The antibody Fv covered a surface of a bacterial toxin made up of a helical face, a tyrosine-bearing loop, part of a strand and a stretch near the C-terminus, with lysines and arginines among its hydrophobic side chains. All structures and binding effects described here were computed rather than measured.

Toxin sequence: MKTYSWDTKKNETLKKLRGISFEEIVYYLSAGHLMDVIDNNKYPDQSIFVIEMNKYIYLVPFKETENQITLITIFKSRKATKKYLKSRK

Starting Fv: VH: EVQLVESGGGLVQPGGSLRLSCAASGFSISSYKMSWVRQAPGKGLEWVASIWPSAGLIDYADSVKGRFTISADTSKNTAYLQMNSLRAEDTAVYYCARDDSNIRAMDLWGQGTLVTVSS VL: DIQMTQSPSSLSASVGDRVTITCRASQDIEAHLAWYQQKPGKAPKLLIYSAFFLQSGVPSRFSGSGSGTDFTLTISSLQPEDFATYYCQQDDSNLLTFGQGTKVEIK

A model of the two together, with the target as the first chain:
Amino acid sequence: MKTYSWDTKKNETLKKLRGISFEEIVYYLSAGHLMDVIDNNKYPDQSIFVIEMNKYIYLVPFKETENQITLITIFKSRKATKKYLKSRK
Amino acid sequence: EVQLVESGGGLVQPGGSLRLSCAASGFSISSYKMSWVRQAPGKGLEWVASIWPSAGLIDYADSVKGRFTISADTSKNTAYLQMNSLRAEDTAVYYCARDDSNIRAMDLWGQGTLVTVSS
Amino acid sequence: DIQMTQSPSSLSASVGDRVTITCRASQDIEAHLAWYQQKPGKAPKLLIYSAFFLQSGVPSRFSGSGSGTDFTLTISSLQPEDFATYYCQQDDSNLLTFGQGTKVEIK
């Protein structure tokens, strides 16, 4: 199976300033919280995981090779939360 | 060492044309989004155009659309900005910049080349 | 187009001061914001990307915060080399826009 990787310094910054980590993302992916995978029209070398966490949508841009998925960053998206979770009220 | 060098600026009359070059060394432009950003004397920064050479994705600011053409020659590792129908308000220092998809910001800039549009 | 409004347009400060510059987007840009420093006659230099990540080689006295529409660049203890003009820039849209700049001058 493919392995996950990320920038360690970014991960520490995310933990410190946003209380979220790439390890958490891997956990939620394995637990079936992936809502969608979309293309990144601004950075065509990337796709985006659409992940539900605690009633919010987090977008996780990533690059993929045959053997590896590199997670680039994590951000909470109010726009995506409205789009993917609106029907679940 | 990574670097961007702009060239091709100069003095031109209104309605004229210039072609700017942005030569990259130490990395391949095919792996990055390349942008032109200009700065009029004493003014702020204004994005002009971007190209992702490997994907053929191109975007222009409304102020230059139809007059400027961004392009890239990956075999020469050089991006270009063809500027036609130049106006006085196009007078600026033109920077090229590299946008790394891991950062999603312009992490490398050239020194700039001055374009002066004047009678 | 997404408009970026910086505030203040200029400020005067002394070495050692804490300096705060704000940037407001005309619509929600999530965390798609970078901060640049520019000194006279020089190209801009990236300081902060994605609202809060510090670029390699940038001193830790610089920090960024915010999401959505309101963003802040903070210099915790201003140094002589920090007198410059600062720009925010959004990349939420394919049409990139910069704030109008904030000039930080010696008091």

Binder residues are marked HC (heavy chain) or LC (light chain), and numbering is sequential along each chain.

## Round 1: HC W52E

HC Trp52, which lay against toxin Tyr43, Pro44 and Asp45, became glutamate. This variant was predicted to bind far worse than the starting design, which remained the reference. It could not be placed reliably on the toxin. The edit probably removed needed aromatic packing and brought a negative charge beside toxin Asp45.

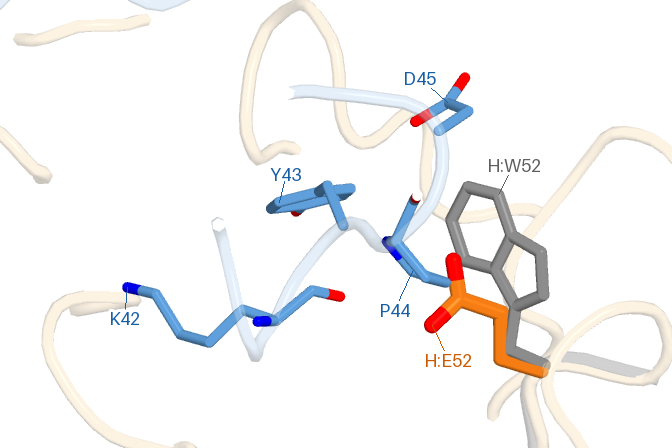
HC W52E overlaid on the reference pose, with the old side chain gray, the new one orange and toxin Lys42 to Asp45 blue. Only one of the repeated predictions is pictured each time, with dashes for its possible hydrogen bonds; the description keeps to bonds found in a majority of the models.

## Round 2: HC L57A, LC D91S

HC Leu57 only grazed toxin Asn41, while LC Asp91 hydrogen-bonded through its backbone to toxin Lys42. Applied to the reference, alanine and serine at these sites were computed to be binding-neutral and were not kept. HC Ala57 made no lasting contact and LC Ser91 brushed toxin Lys42. New bonds elsewhere, including an LC Asp92 salt bridge to that lysine, may have compensated.

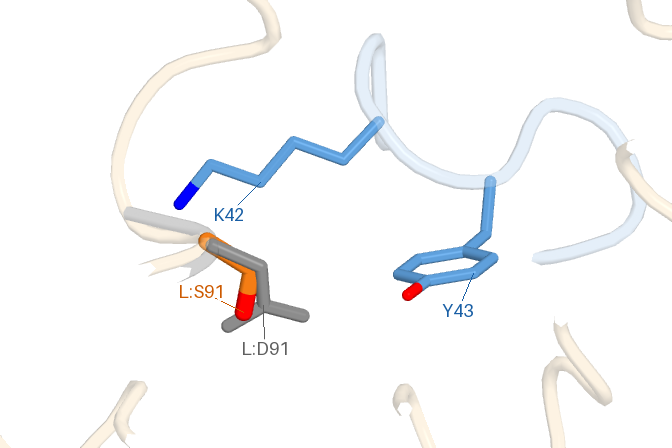
LC D91S beside toxin Lys42 and Tyr43.

## Round 3: HC K33I, LC F53K

HC Lys33, at the fringe of toxin Lys42 and Tyr43, became isoleucine, and LC Phe53, resting on toxin Lys10, Thr13 and Leu14, became lysine. The pair was predicted to be strongly affinity-reducing and was dropped. No dependable pose emerged. A charge in place of the ring near toxin Lys10 was a plausible cause, but the edits were not separated.

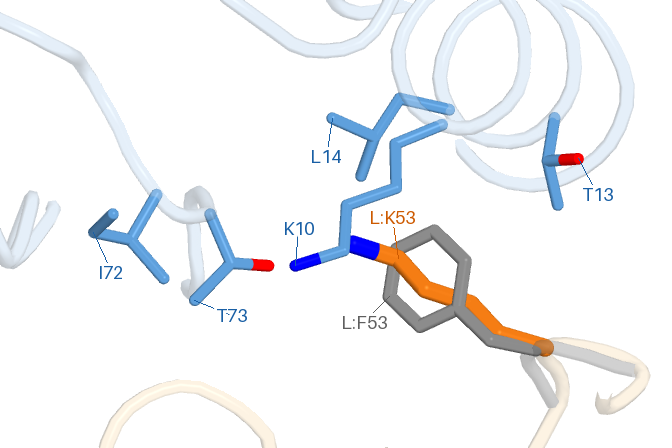
LC F53K overlaid on the reference pose near toxin Lys10, Thr13 and Leu14.

## Round 4: LC F53Y

This edit added a hydroxyl to the LC Phe53 ring on that same toxin helix. The variant behaved in the model as a severely compromised binder and was discarded. Its position on the toxin was uncertain, so contacts could not explain the loss. The site may lack room or a bonding partner for the hydroxyl.

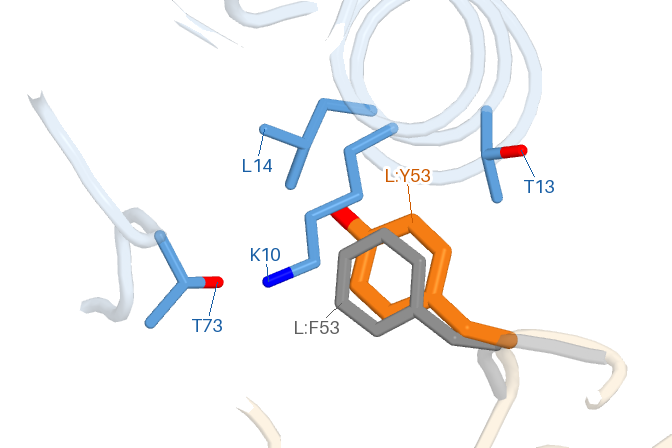
LC F53Y overlaid on the reference pose near toxin Lys10, Thr13, Leu14 and Thr73.

## Round 5: HC N102G

Glycine replaced HC Asn102, which hydrogen-bonded to toxin Lys63 through its side chain and to toxin Lys10 through its backbone. The computed verdict was a greatly impaired binder, and asparagine stayed. Only the backbone bond survived, suggesting that the side-chain bond mattered, although glycine may also have loosened CDR-H3.

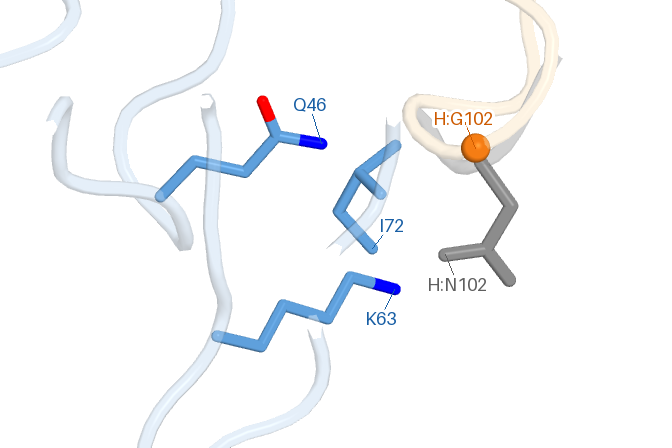
HC N102G with toxin Gln46, Lys63 and Ile72.

## Round 6: HC A55K, LC D91Y

HC Ala55, touching toxin Pro44, became lysine, and LC Asp91, backbone-bonded to toxin Lys42, became tyrosine. The edits were expected to weaken the complex and were set aside. HC Lys55 still met the proline, while LC Tyr91 exchanged the backbone bond for packing on toxin Tyr43. LC Asp28 also lost its salt bridge to toxin Arg78, so bulk at either site may have shifted the fit.

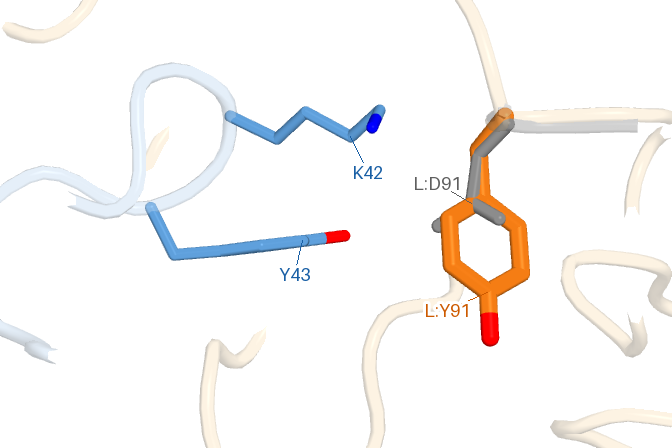
LC D91Y beside toxin Lys42 and Tyr43.

## Round 7: HC W52F, HC L57Q

Phenylalanine replaced HC Trp52 over toxin Tyr43 to Asp45, and glutamine replaced HC Leu57, which scarcely reached toxin Asn41. This variant was predicted to bind better and became the reference.

HC Phe52 kept the tryptophan's packing partners. HC Gln57 hydrogen-bonded to the backbone of toxin Asn41 and leaned on toxin Pro44. HC Lys33 and LC Asn94 also gained bonds to this loop's backbone, while LC Glu30 left toxin Phe75. Better pairing with the loop probably helped, though neither edit could be credited alone.

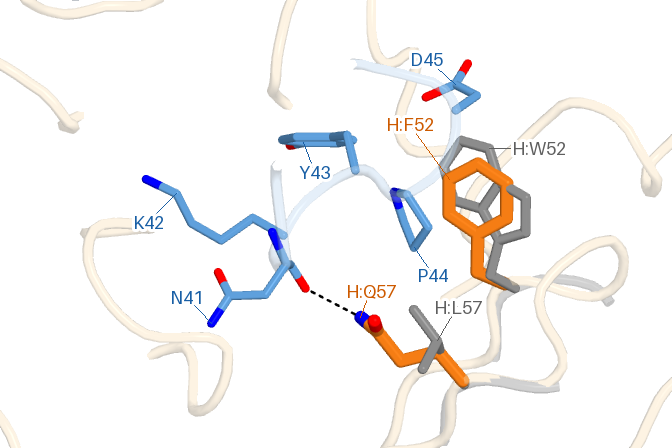
HC W52F and HC L57Q along toxin Asn41 to Asp45.

## Round 8: LC D91N

LC Asp91, with its backbone bond to toxin Lys42, became the corresponding amide. On the reference, the edit was modelled as binding-neutral and was not adopted. LC Asn91 retained that bond and added one to toxin Tyr43. An extra hydrogen bond may gain little when it merely replaces one to water.

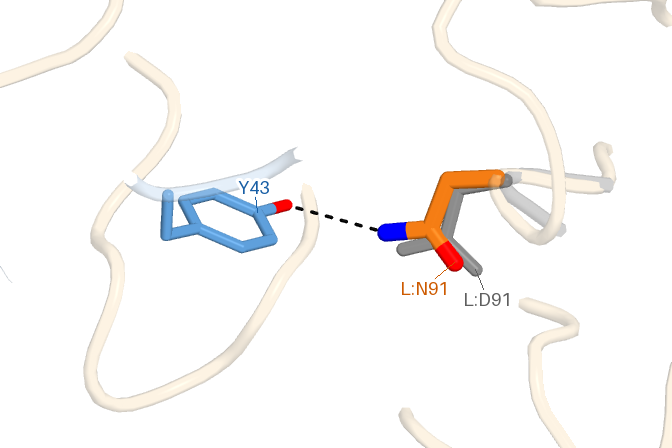
LC D91N next to toxin Tyr43.

## Round 9: LC H32N

LC His32, which sat against toxin Phe75, became asparagine. The edit was predicted to be affinity-neutral, and histidine stayed. LC Asn32 gave up the ring contact and hydrogen-bonded to toxin Lys42, apparently an even trade.

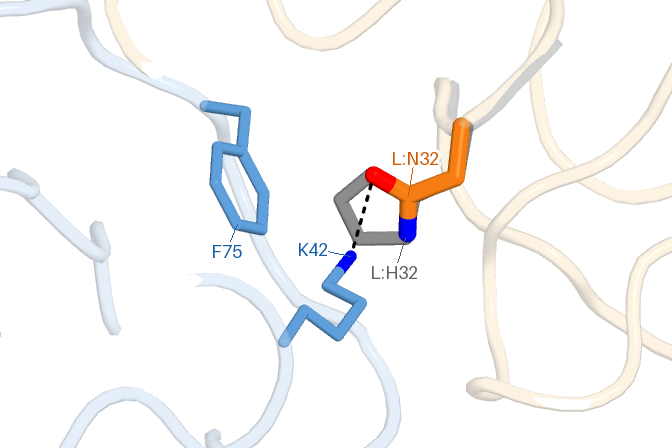
LC H32N with toxin Lys42 and Phe75.

## Round 10: LC A31E

LC Ala31, which had no consistent toxin contact, became glutamate. The variant behaved in the model as an improved binder and became the reference. LC Glu31 formed a salt bridge with toxin Arg18. The gain probably came from a side chain large enough to reach the toxin, though this did not show that charge was essential.

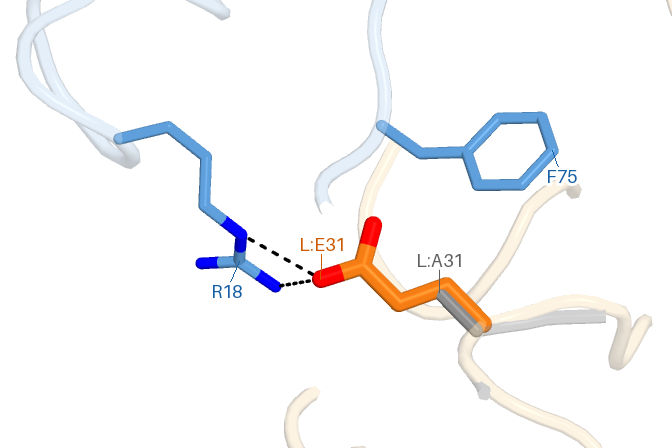
LC A31E with toxin Arg18 and Phe75.

## Round 11: HC Q57L, LC E31A

HC Gln57, bonded to the toxin Asn41 backbone, and LC Glu31, paired with toxin Arg18, both reverted to their starting residues. The computed verdict was an impaired binder, so the reference stood. HC Leu57 touched toxin Pro44 but lacked the hydrogen bond, and LC Ala31 fell out of contact. This agreed with round 10 without isolating the glutamine's contribution.

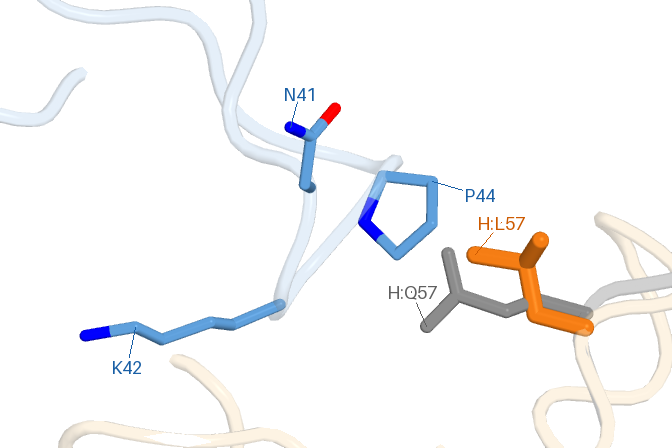
HC Q57L near toxin Asn41, Lys42 and Pro44.

## Round 12: LC F53L

Leucine replaced LC Phe53 against toxin Lys10, Thr13 and Leu14. The edit was expected to leave the complex about as strong and was not carried forward. LC Leu53 lost only the contact with toxin Leu14. Alongside the lysine and tyrosine variants, this suggested that being nonpolar mattered more here than being aromatic.

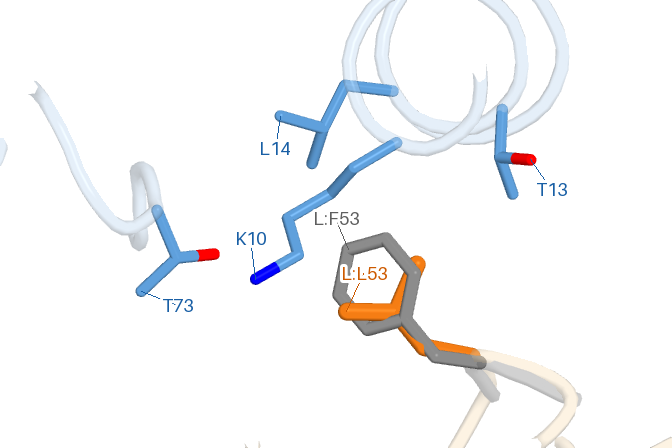
LC F53L with toxin Lys10, Thr13, Leu14 and Thr73.

## Round 13: LC H32Y, LC D92E

LC His32, now bonded to toxin Lys42 as well as touching toxin Phe75, became tyrosine, and LC Asp92, salt-bridged to toxin Lys79, became glutamate. This variant was predicted to bind worse and was dropped. The ring contact and salt bridge persisted, but the bond to toxin Lys42 disappeared, as did the one from LC Asn94 to toxin Asn41. Either larger side chain may have disturbed the fit against that loop.

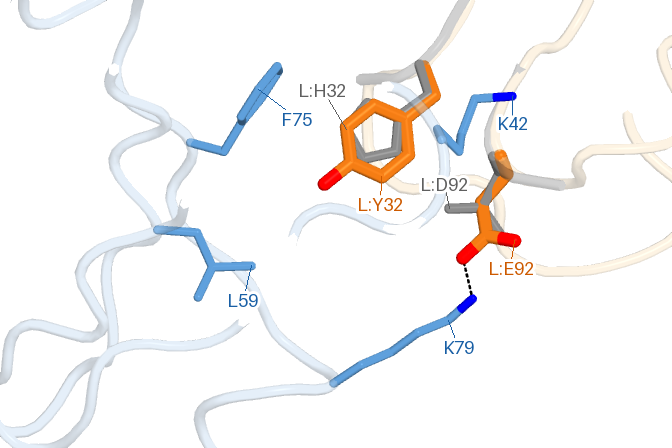
LC H32Y and LC D92E with toxin Lys42, Phe75 and Lys79.

## Round 14: HC R104M, LC N94R

HC Arg104, lying on toxin Tyr43 near the like charge of toxin Lys42, became methionine. LC Asn94, which touched that lysine and bonded to the toxin Asn41 backbone, became arginine. Applied to the reference, the pair was computed to favor binding, and the variant became the new reference.

HC Met104 nestled against toxin Tyr43, Pro61 and Phe75. LC Arg94 lay along toxin Asn41 and Lys42 without the hydrogen bond, and HC Ser101 lost a bond to toxin Gln46. Wider hydrophobic packing and relief of repulsion at HC 104 were a likely explanation, but neither edit was tested alone.

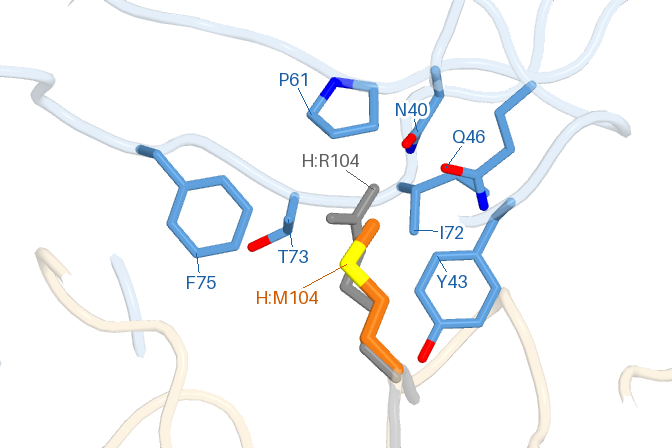
HC R104M among toxin Tyr43, Pro61 and Phe75.

## Round 15: LC E31I, LC F52T

Isoleucine replaced LC Glu31, which paired with toxin Arg18 and by now touched toxin Phe75. Threonine replaced LC Phe52, which spanned toxin Thr13, Leu14, Leu17 and Arg18. The combination was predicted to be affinity-reducing and was rejected. LC Ile31 kept both neighbors without the salt bridge, while LC Thr52 only hydrogen-bonded to toxin Arg18. Lost hydrophobic coverage of the helix was a plausible cost.

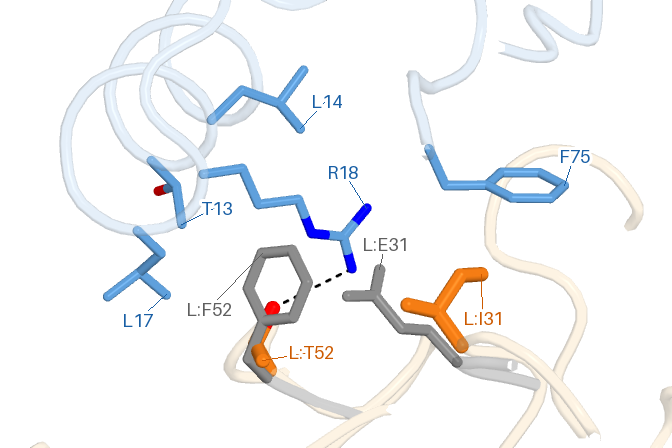
LC F52T and LC E31I with toxin Thr13, Leu14, Leu17, Arg18 and Phe75.

## Round 16: LC E31V

LC Glu31, in contact with toxin Arg18 and Phe75, became valine. The variant behaved in the model as equivalent to the reference and was not kept. LC Val31 lost the salt bridge but stayed on toxin Phe75, while neighboring CDR-L1 contacts rearranged. The charge therefore appeared dispensable, which pointed tentatively to LC F52T as the larger problem in round 15.

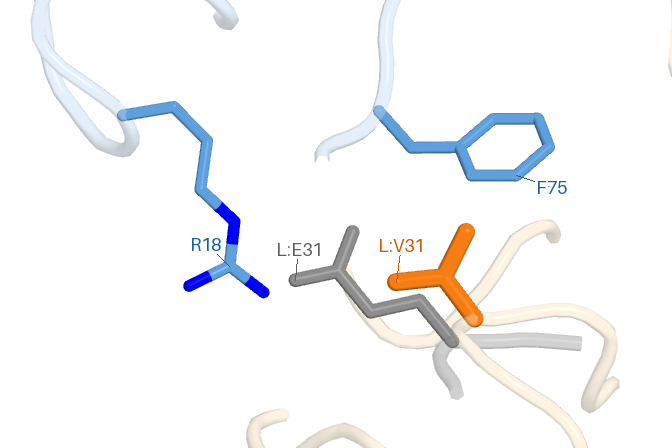
LC E31V with toxin Arg18 and Phe75.

## The resulting design and the toxin's preferences

The best design carried HC W52F, L57Q and R104M with LC A31E and N94R. It was predicted to bind far better than the start, with a confidently modelled interface.

Final Fv: VH: EVQLVESGGGLVQPGGSLRLSCAASGFSISSYKMSWVRQAPGKGLEWVASIFPSAGQIDYADSVKGRFTISADTSKNTAYLQMNSLRAEDTAVYYCARDDSNIMAMDLWGQGTLVTVSS VL: DIQMTQSPSSLSASVGDRVTITCRASQDIEEHLAWYQQKPGKAPKLLIYSAFFLQSGVPSRFSGSGSGTDFTLTISSLQPEDFATYYCQQDDSRLLTFGQGTKVEIK

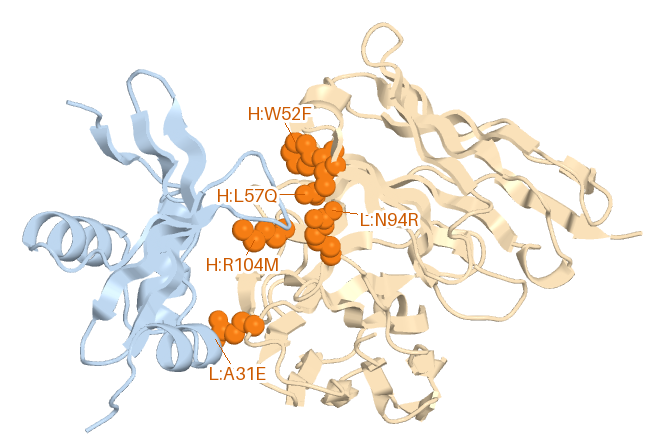
The final complex, with the toxin pale blue, the binder pale orange and side chains changed from the start as orange spheres.

Around the toxin's Asn41 to Asp45 loop, the predictions favored an aromatic ring at HC 52, an amide reaching the backbone from HC 57 and a flexible hydrophobe at HC 104, the last two supported only by paired edits. They also favored keeping HC Asn102 against toxin Lys63. On the toxin helix, they favored nonpolar side chains: phenylalanine at LC 52, and phenylalanine or leucine at LC 53. At LC 31, glutamate outperformed alanine, and valine served about as well as glutamate.

HC Asp99 and HC Ser101 supplied hydrogen bonds to the loop, and LC Asp28, Glu30 and Asp92 faced toxin Ser77 to Lys79, though none was edited alone. Small polar replacements were tolerated at LC 32 and LC 91, whereas pairs placing tyrosine at either site fared worse. The predictions argued most strongly against glutamate at HC 52, glycine at HC 102 and a polar group at LC 53.